The target is a DUF4258 domain-containing protein from Actinomycetota.

Target sequence: MKPVILASARKHGITDEDMLHAFRNAILESADDDITMVIGPNRHGNLIEVGLVRSNDNILIIHAMQARKKYLR

Starting nanobody, numbered sequentially like the target: QVQLVESGGGLVQPGGSLRLSCAASGFTVDSYIMAWFRQAPGKEREGVSWLGSITGIPTYVDSVKDRFTISRHNANNTVYLQMNMLKPEDTAIYYCAAARYTISGGNVGNIDYWGQGTQVTVSS

Computed backbone of the complex, before any changes:
């Protein structure tokens, strides 16, 4: 299933292709009632965090940025 | 109110296959990270495979990779573990589990709910 990328996810300059790469290759996930956070690599192997929500039958990417160190232990 | 009920265990010869089912109630299987653990006699319970909640991405420990497949079916709220090419060392009680997060190294975090377990025995 291919997620839909919202404008809010692009605020920190992460490209759509790197967001999708991290989504497909996520190594960490934290499921919350509202937002699911995943950590995965961009196409160069650098870790980014990607925020996901479910809307009806779609997965929306609403947040993406360089992974914060609190997720990397 | 939450329940995880495993089924599908049994006795099988080496090289055989089994399909485990985990029927969930009280929550939807795509809202948790769903996982299979196993415990062999005299050993600690260990993770086997888990499926990302919203992502649906499967993870496997090396010893079962390419032999086991985790999946879920949202319409009947059930998670499966297809086990092929079974070996005697796969003999264990298999547990379904639900977690909210993974930890560093790709393993699941604290388990919120456990099933009762189903016995898998691989013996000639």
């Amino acid at each position: 299933m291919k997620p839909v990328i919202l404008a809010s996810a692009r605020k920190h300059g992460i490209t759509d292709e790197d967001m999708l790469h991290a989504f497909r290759n996520a190594i960490l996930e934290s499921a919350d009632d509202d937002i699911t956070m995943v950590i995965g690599p961009n196409r160069h192997g650098n870790l980014i965090e990607v925020g996901l929500v479910r809307s009806n039958d779609n997965i929306l990417i609403i947040h993406a940025m360089q992974a914060r160190k609190k997720y990397l232990r | 109110q939450v329940q995880l009920v495993e089924s599908g265990g049994g006795l099988v010869q080496p090289g055989g296959s089994l399909r485990l089912s985990c029927a969930a109630s009280g929550f939807t299987v795509d809202s948790y990270i769903m996982a299979w653990f196993r415990q062999a006699p005299g050993k600690e319970r260990e993770g086997v495979s888990w499926l990302g909640s919203i992502t649906g991405i499967p993870t496997y420990v090396d010893s079962v990779k390419d032999r086991f497949t985790i999946s879920r079916h949202n319409a009947n709220n059930t998670v499966y573990l297809q086990m092929n090419m079974l070996k005697p060392e796969d003999t264990a009680i298999y547990y379904c589990a639900a977690a909210r997060y993974t930890i560093s190294g790709g393993n699941v975090g604290n388990i919120d709910y456990w099933g009762q377990g189903t016995q898998v025995t691989v013996s000639s």

All structures and binding outcomes here come from computation rather than measurement.

Is S53T/T55V an upgrade on the starting nanobody? No, it is a predicted downgrade, so the starting design remains the incumbent, the best so far. The binder's S53 and T55, in CDR2, both hydrogen-bond to target E29, and T55 also rests against target F23. The variant has no reliable pose. Valine lacks a hydroxyl and threonine adds a methyl at 53, so either edit could disturb the bonding to E29.

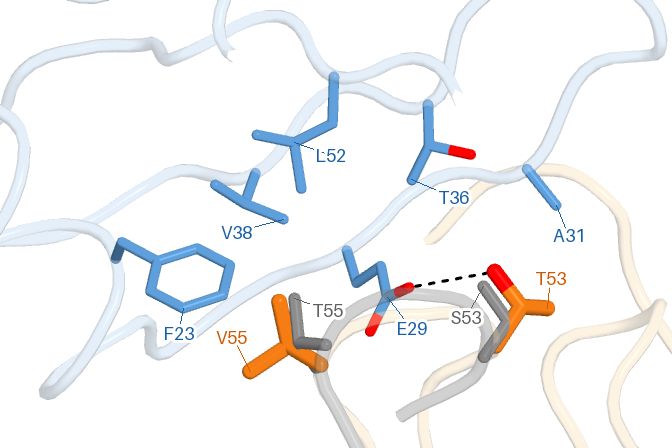
S53T/T55V near target F23 and E29, with old side chains in gray, new ones in orange and target residues in blue. These views use one predicted model apiece and draw its polar contacts as dashes; the text goes by what most predictions agree on, which may be fewer bonds.

Is I57W/S104F expected to be affinity-enhancing or affinity-reducing? It is expected to be strongly enhancing, and this variant becomes the incumbent. In CDR3, S104 only grazes target L28 and R73, whereas F104 lies along target A26, I27, L28 and E29 and forms a backbone hydrogen bond with I27. In CDR2, W57 keeps isoleucine's contacts with target R24 and A26 and adds F23. The added nonpolar contact and strand pairing probably outweigh a hydrogen bond lost between binder T102 and the target's E29 backbone, though neither edit can be credited separately.

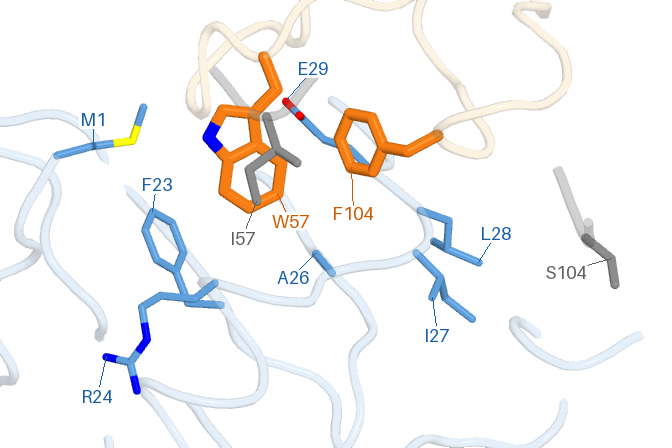
I57W/S104F beside target F23, R24 and A26 through E29.

What does T55P/F104H do to binding? It is predicted to impair it. H104 keeps the backbone bond and packing with target I27, but loses phenylalanine's contacts with A26, L28 and E29. P55 cannot donate a hydrogen bond to target E29, and binder S53 loses a bond to that glutamate too. Reduced nonpolar coverage and a less well satisfied carboxylate may both contribute.

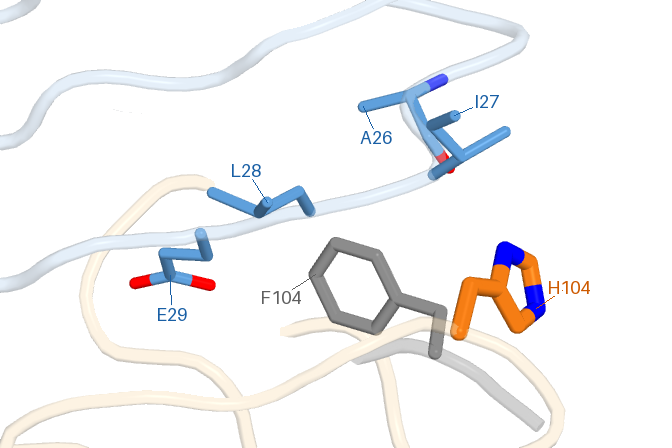
F104H beside target A26, I27, L28 and E29.

How does the I103W/F104Q variant stack up against the incumbent? It is predicted to fall far behind, and the modelled complex is too uncertain to interpret. Glutamine puts a polar amide where the binder's ring covers target A26 through E29. Tryptophan adds considerable bulk next door, where I103 only brushes target I27 and L28. Either could unsettle CDR3.

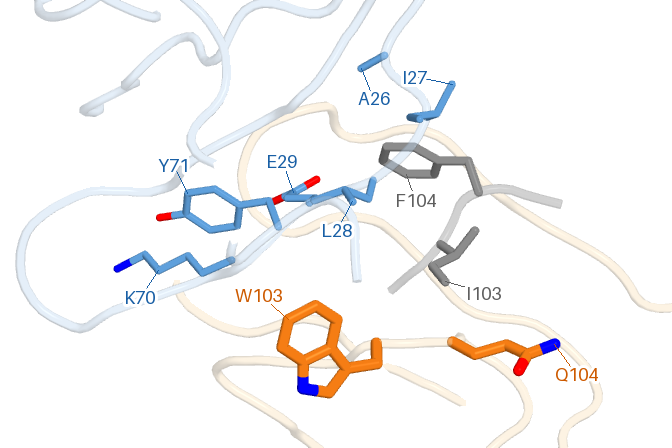
I103W/F104Q laid onto the incumbent's pose, near target A26 through E29, K70 and Y71.

Does T55R/T102R weaken or strengthen binding? It greatly weakens predicted binding and leaves no dependable pose. Both binder threonines hydrogen-bond with target E29, T55 from CDR2 and T102 backbone to backbone from CDR3. Arginine complements glutamate in charge, but these long side chains may not fit where short ones sit close to the target strand.

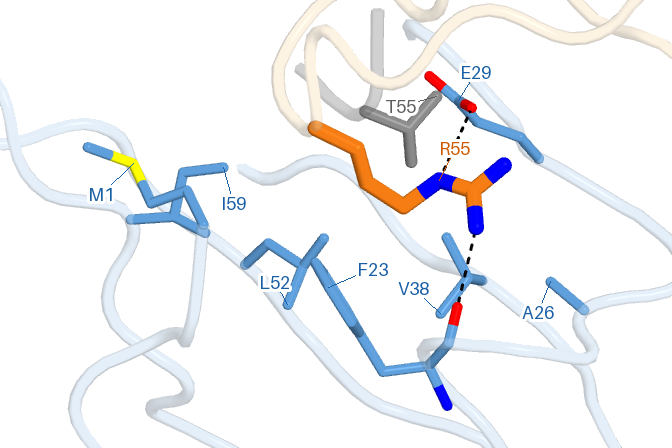
T55R near target F23, E29, V38 and L52.

How would you characterise the effect of S53P/Y101F? It is very unfavourable: predicted binding suffers and the pose is unresolved. Proline removes both the hydroxyl and the backbone NH at binder position 53, the groups suited to bonding with target E29. Phenylalanine keeps the ring that binder Y101 sets against target L28 and S30. Proline looks the harsher change, but that is an inference from chemistry.

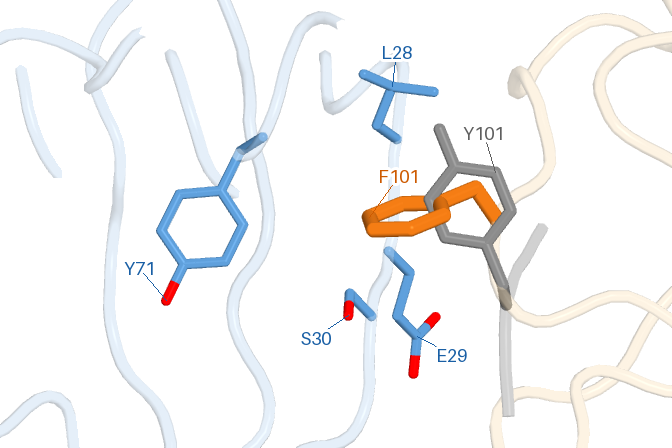
Y101F near target L28, E29, S30 and Y71.

Is S31M/I54F an upgrade? No, the prediction is a downgrade. In CDR1, M31 makes as little contact with target A31 as serine does. In CDR2, F54 covers the same largely nonpolar patch as isoleucine, formed by target T36, L52, V53, R54 and I59, but loses its backbone bond to R54. Binder D30 gains such a bond, while the salt bridge from binder R100 to target D33 disappears, as does the contact of binder W57 with target F23. The larger ring may be shifting the loops.

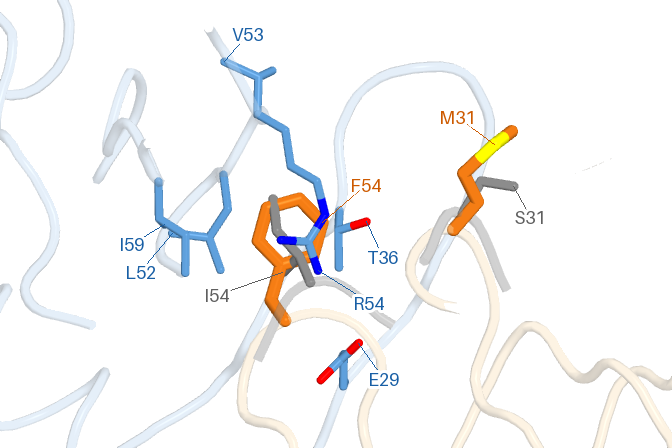
S31M/I54F with target T36, L52, V53, R54 and I59.

Should S31D/S53A be affinity-enhancing or affinity-reducing? It is expected to be sharply reducing, with no trustworthy pose. Alanine strips away the hydroxyl that binder S53 offers target E29. Aspartate at binder position 31 adds negative charge near a target stretch that already carries E29, D32 and D33. Both are plausible costs.

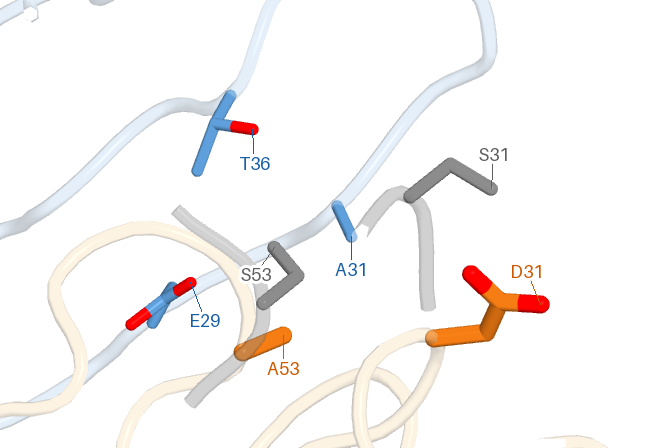
S31D/S53A near target E29, A31 and T36.

What happens to binding with I33R/S53E? It is severely impaired in the prediction, and no clear binding mode emerges. Glutamate at binder position 53 replaces a hydrogen-bond donor for target E29 with a like charge. Binder I33, in CDR1, only skims E29 in the incumbent, and an arginine there may be too bulky or poorly placed to compensate.

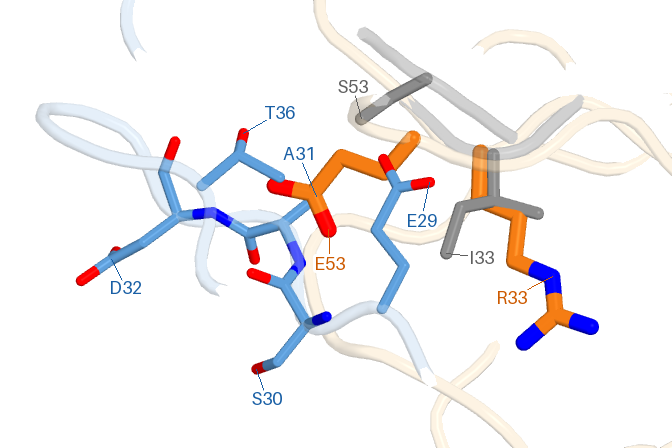
I33R/S53E laid onto the incumbent's pose, near target E29, A31 and T36.

Where does I54V/Y101N stand against the incumbent? It is far behind on predicted binding. The shorter V54 still touches target T36, L52 and I59, but loses V53, R54 and its backbone bonds to E29 and R54. N101 hydrogen-bonds to target S30 and the A31 backbone while giving up L28. Binder T55 also loses its bond to target E29, and binder R100 its salt bridge to target D33. The new polar contacts apparently cannot repay these losses.

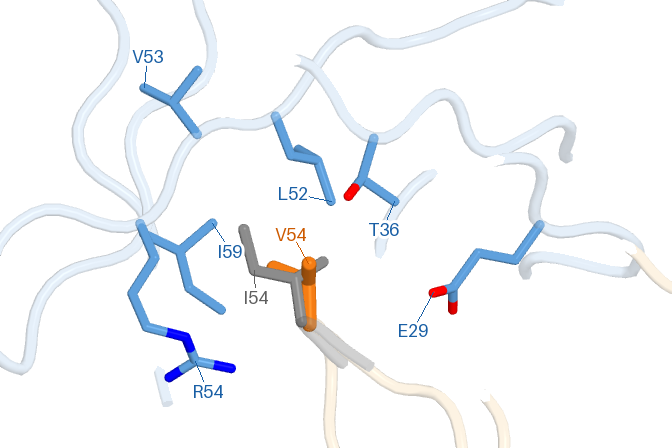
I54V beside target T36, L52, V53, R54 and I59.

Does T55H/W57L weaken or strengthen binding? It greatly strengthens predicted binding, and this variant takes over as the incumbent. H55 preserves the hydrogen bond to target E29 and also packs against F23 and L52. Histidine plausibly suits this spot because it is both a donor and a flat ring. L57 keeps target F23 while releasing R24 and A26. In CDR3, I103 now packs against target L28 and Y101 against target R73. The gain belongs to the pair of edits together.

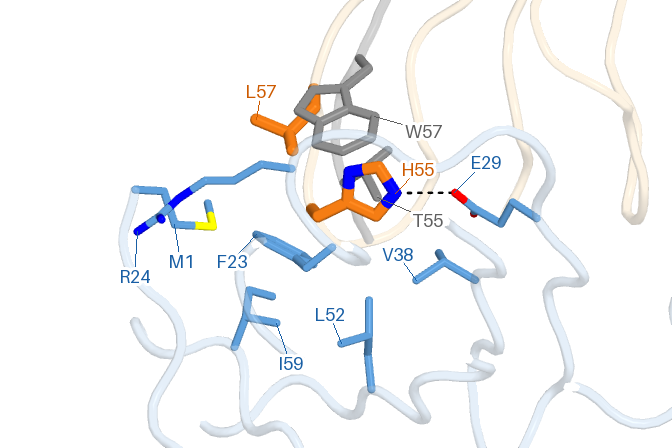
T55H/W57L near target F23, R24, E29 and L52.

What is the effect of Y101F/I103G? It is highly unfavourable for predicted binding, and the variant cannot be placed with confidence. In the incumbent, binder Y101 lies against target S30 and R73 and hydrogen-bonds to the backbone of Y71 and R73, which calls for the hydroxyl that phenylalanine lacks. Glycine at 103 removes the side chain touching target L28 and may loosen CDR3.

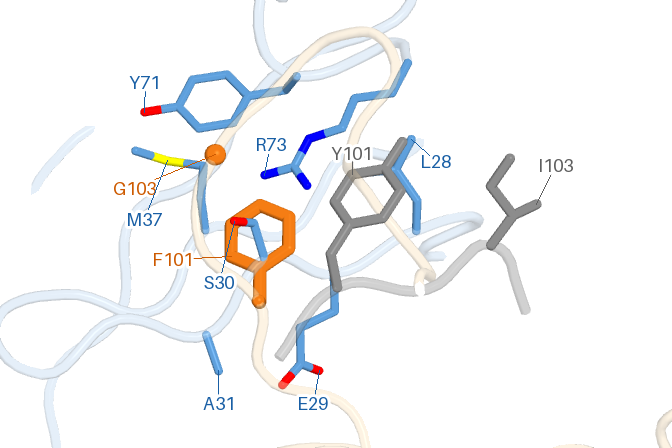
Y101F/I103G laid onto the incumbent's pose, near target L28, S30, Y71 and R73.

Is S31A/I54D an upgrade? No, it is a large predicted downgrade, without a credible pose. Binder S31 hardly meets target A31, so alanine seems a mild change. Aspartate, however, puts a charge where binder I54 packs against target L52, V53 and I59. Burying it would probably be costly even with target R54 nearby.

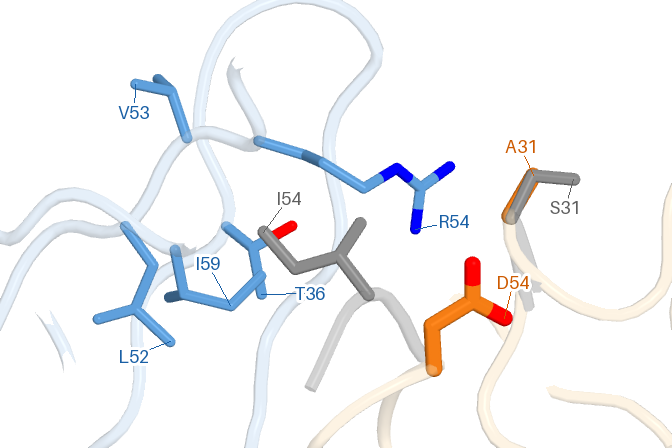
S31A/I54D laid onto the incumbent's pose, near target T36, L52, R54 and I59.

Is I33H/I54T likely to enhance or reduce affinity? A steep reduction is expected, and the pose is uncertain. Threonine keeps isoleucine's branching at binder position 54 but is shorter and more polar, probably a poor match for target L52 and I59. Histidine also reshapes binder position 33, where isoleucine now packs against target E29.

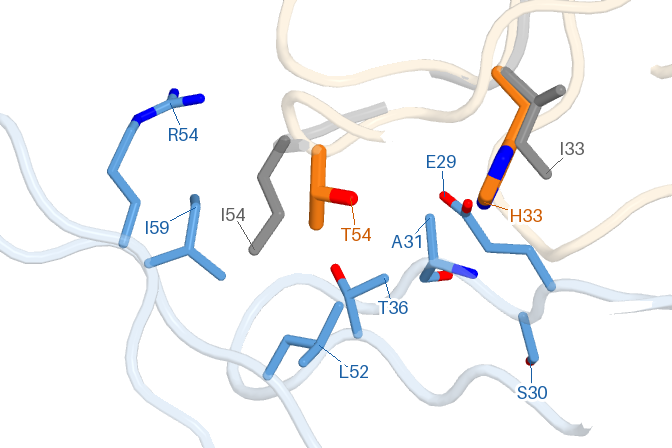
I33H/I54T laid onto the incumbent's pose, near target E29, T36, L52 and I59.

What does D30S/H55T do to binding? The prediction is that it impairs it. Serine in CDR1 gives up the salt bridge from binder D30 to target R54 and makes only slight contact there. Threonine at 55 still touches target F23 but loses L52 and the hydrogen bond to E29. Each edit removes an interaction, so the cost cannot be assigned to just one.

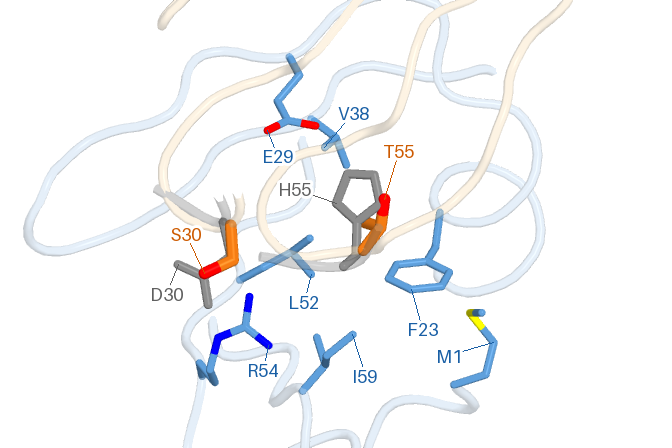
D30S/H55T near target F23, E29, L52 and R54.

How does I33K/I54V compare with the incumbent? It trails far behind in predicted binding and yields no convincing pose. Valine again shortens the binder side chain covering the target's L52 and I59 patch. Lysine at binder position 33 could in principle pair with target E29, but like arginine earlier, it brings no rescue alongside its partner edit.

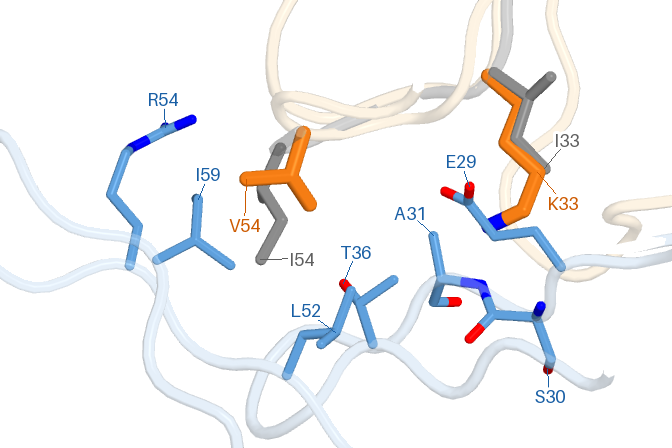
I33K/I54V laid onto the incumbent's pose, near target E29, T36, L52 and I59.

Does I54W/Y101L weaken or strengthen binding? It is predicted to weaken it greatly. W54 touches the same target residues as isoleucine and adds a hydrogen bond to T36, but loses the backbone bond to R54. L101 packs against target L28 and S30, surrendering tyrosine's packing on R73 and its bonds to the Y71 and R73 backbone. Those losses may dominate, even though binder H55 gains packing and binder R72 no longer sits near the like-charged target R54.

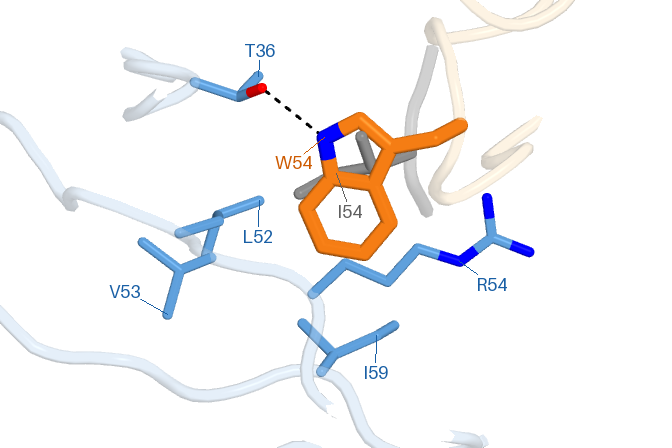
I54W beside target T36, L52, V53, R54 and I59.

How would you describe the effect of D30N/I54F? It is strongly unfavourable for predicted binding. Neutral N30 exchanges the salt bridge with target R54 for a backbone hydrogen bond. F54 covers the usual patch but again loses its own backbone bond to R54. Binder H55 also loses its bond to target E29, and binder L57 leaves target F23, suggesting that CDR2 sits differently.

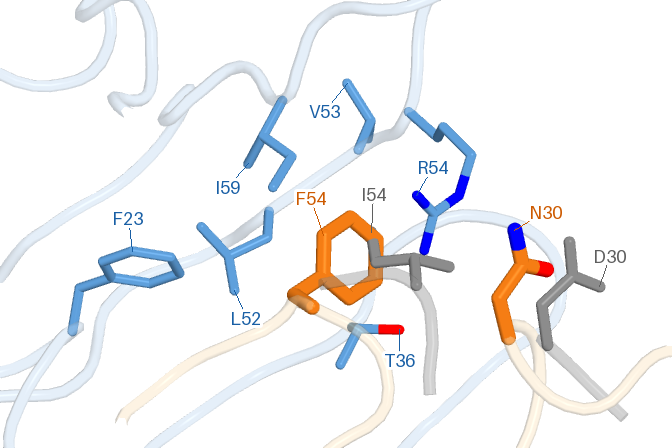
D30N/I54F near target F23, T36, L52, R54 and I59.

The best design overall is the T55H/W57L variant, which differs from the start by T55H/I57L/S104F. It has a confidently modelled interface and is predicted to bind far better than the starting nanobody.

Final sequence: QVQLVESGGGLVQPGGSLRLSCAASGFTVDSYIMAWFRQAPGKEREGVSWLGSIHGLPTYVDSVKDRFTISRHNANNTVYLQMNMLKPEDTAIYYCAAARYTIFGGNVGNIDYWGQGTQVTVSS

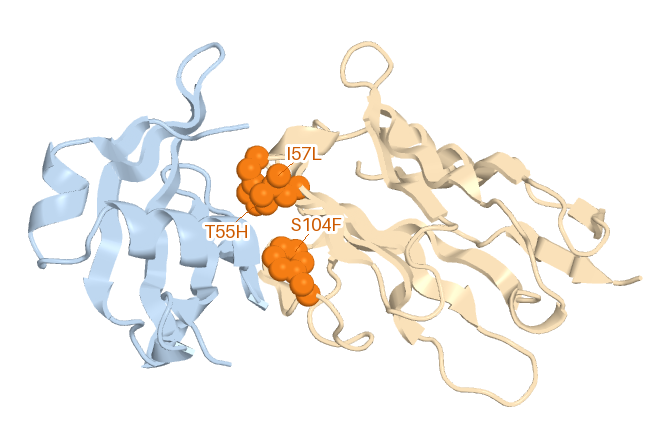
The whole final complex, with the target in pale blue, the binder in pale orange and side chains that differ from the start as orange spheres.

The predictions favor a binder that surrounds target E29 and covers the nonpolar surfaces around it. Since every trial pairs two edits, preferences at single positions remain inferences. In CDR2, they point to a small donor at 53 (serine), a branched hydrophobe at 54 (isoleucine) for target L52 and I59, a hydrogen-bonding ring at 55 (histidine) for target E29, F23 and L52, and a hydrophobe at 57 (leucine) for F23. In CDR1, aspartate at 30 pairs with target R54, and isoleucine at 33 rests on E29.

In CDR3, the favored arrangement has the backbones of R100, T102 and F104 bonding to target A31, E29 and I27. The F104 ring covers target A26 through E29, I103 touches target L28, and Y101 reaches the backbone of target Y71 and R73.

The predictions disfavor variants that replace binder S53 or Y101, make position 54 smaller, larger or polar, put a polar side chain at 104, or remove the charge at 30. Long cationic side chains around target E29 also appear only in variants with much weaker predicted binding, so opposite charge seems to be no substitute for fit.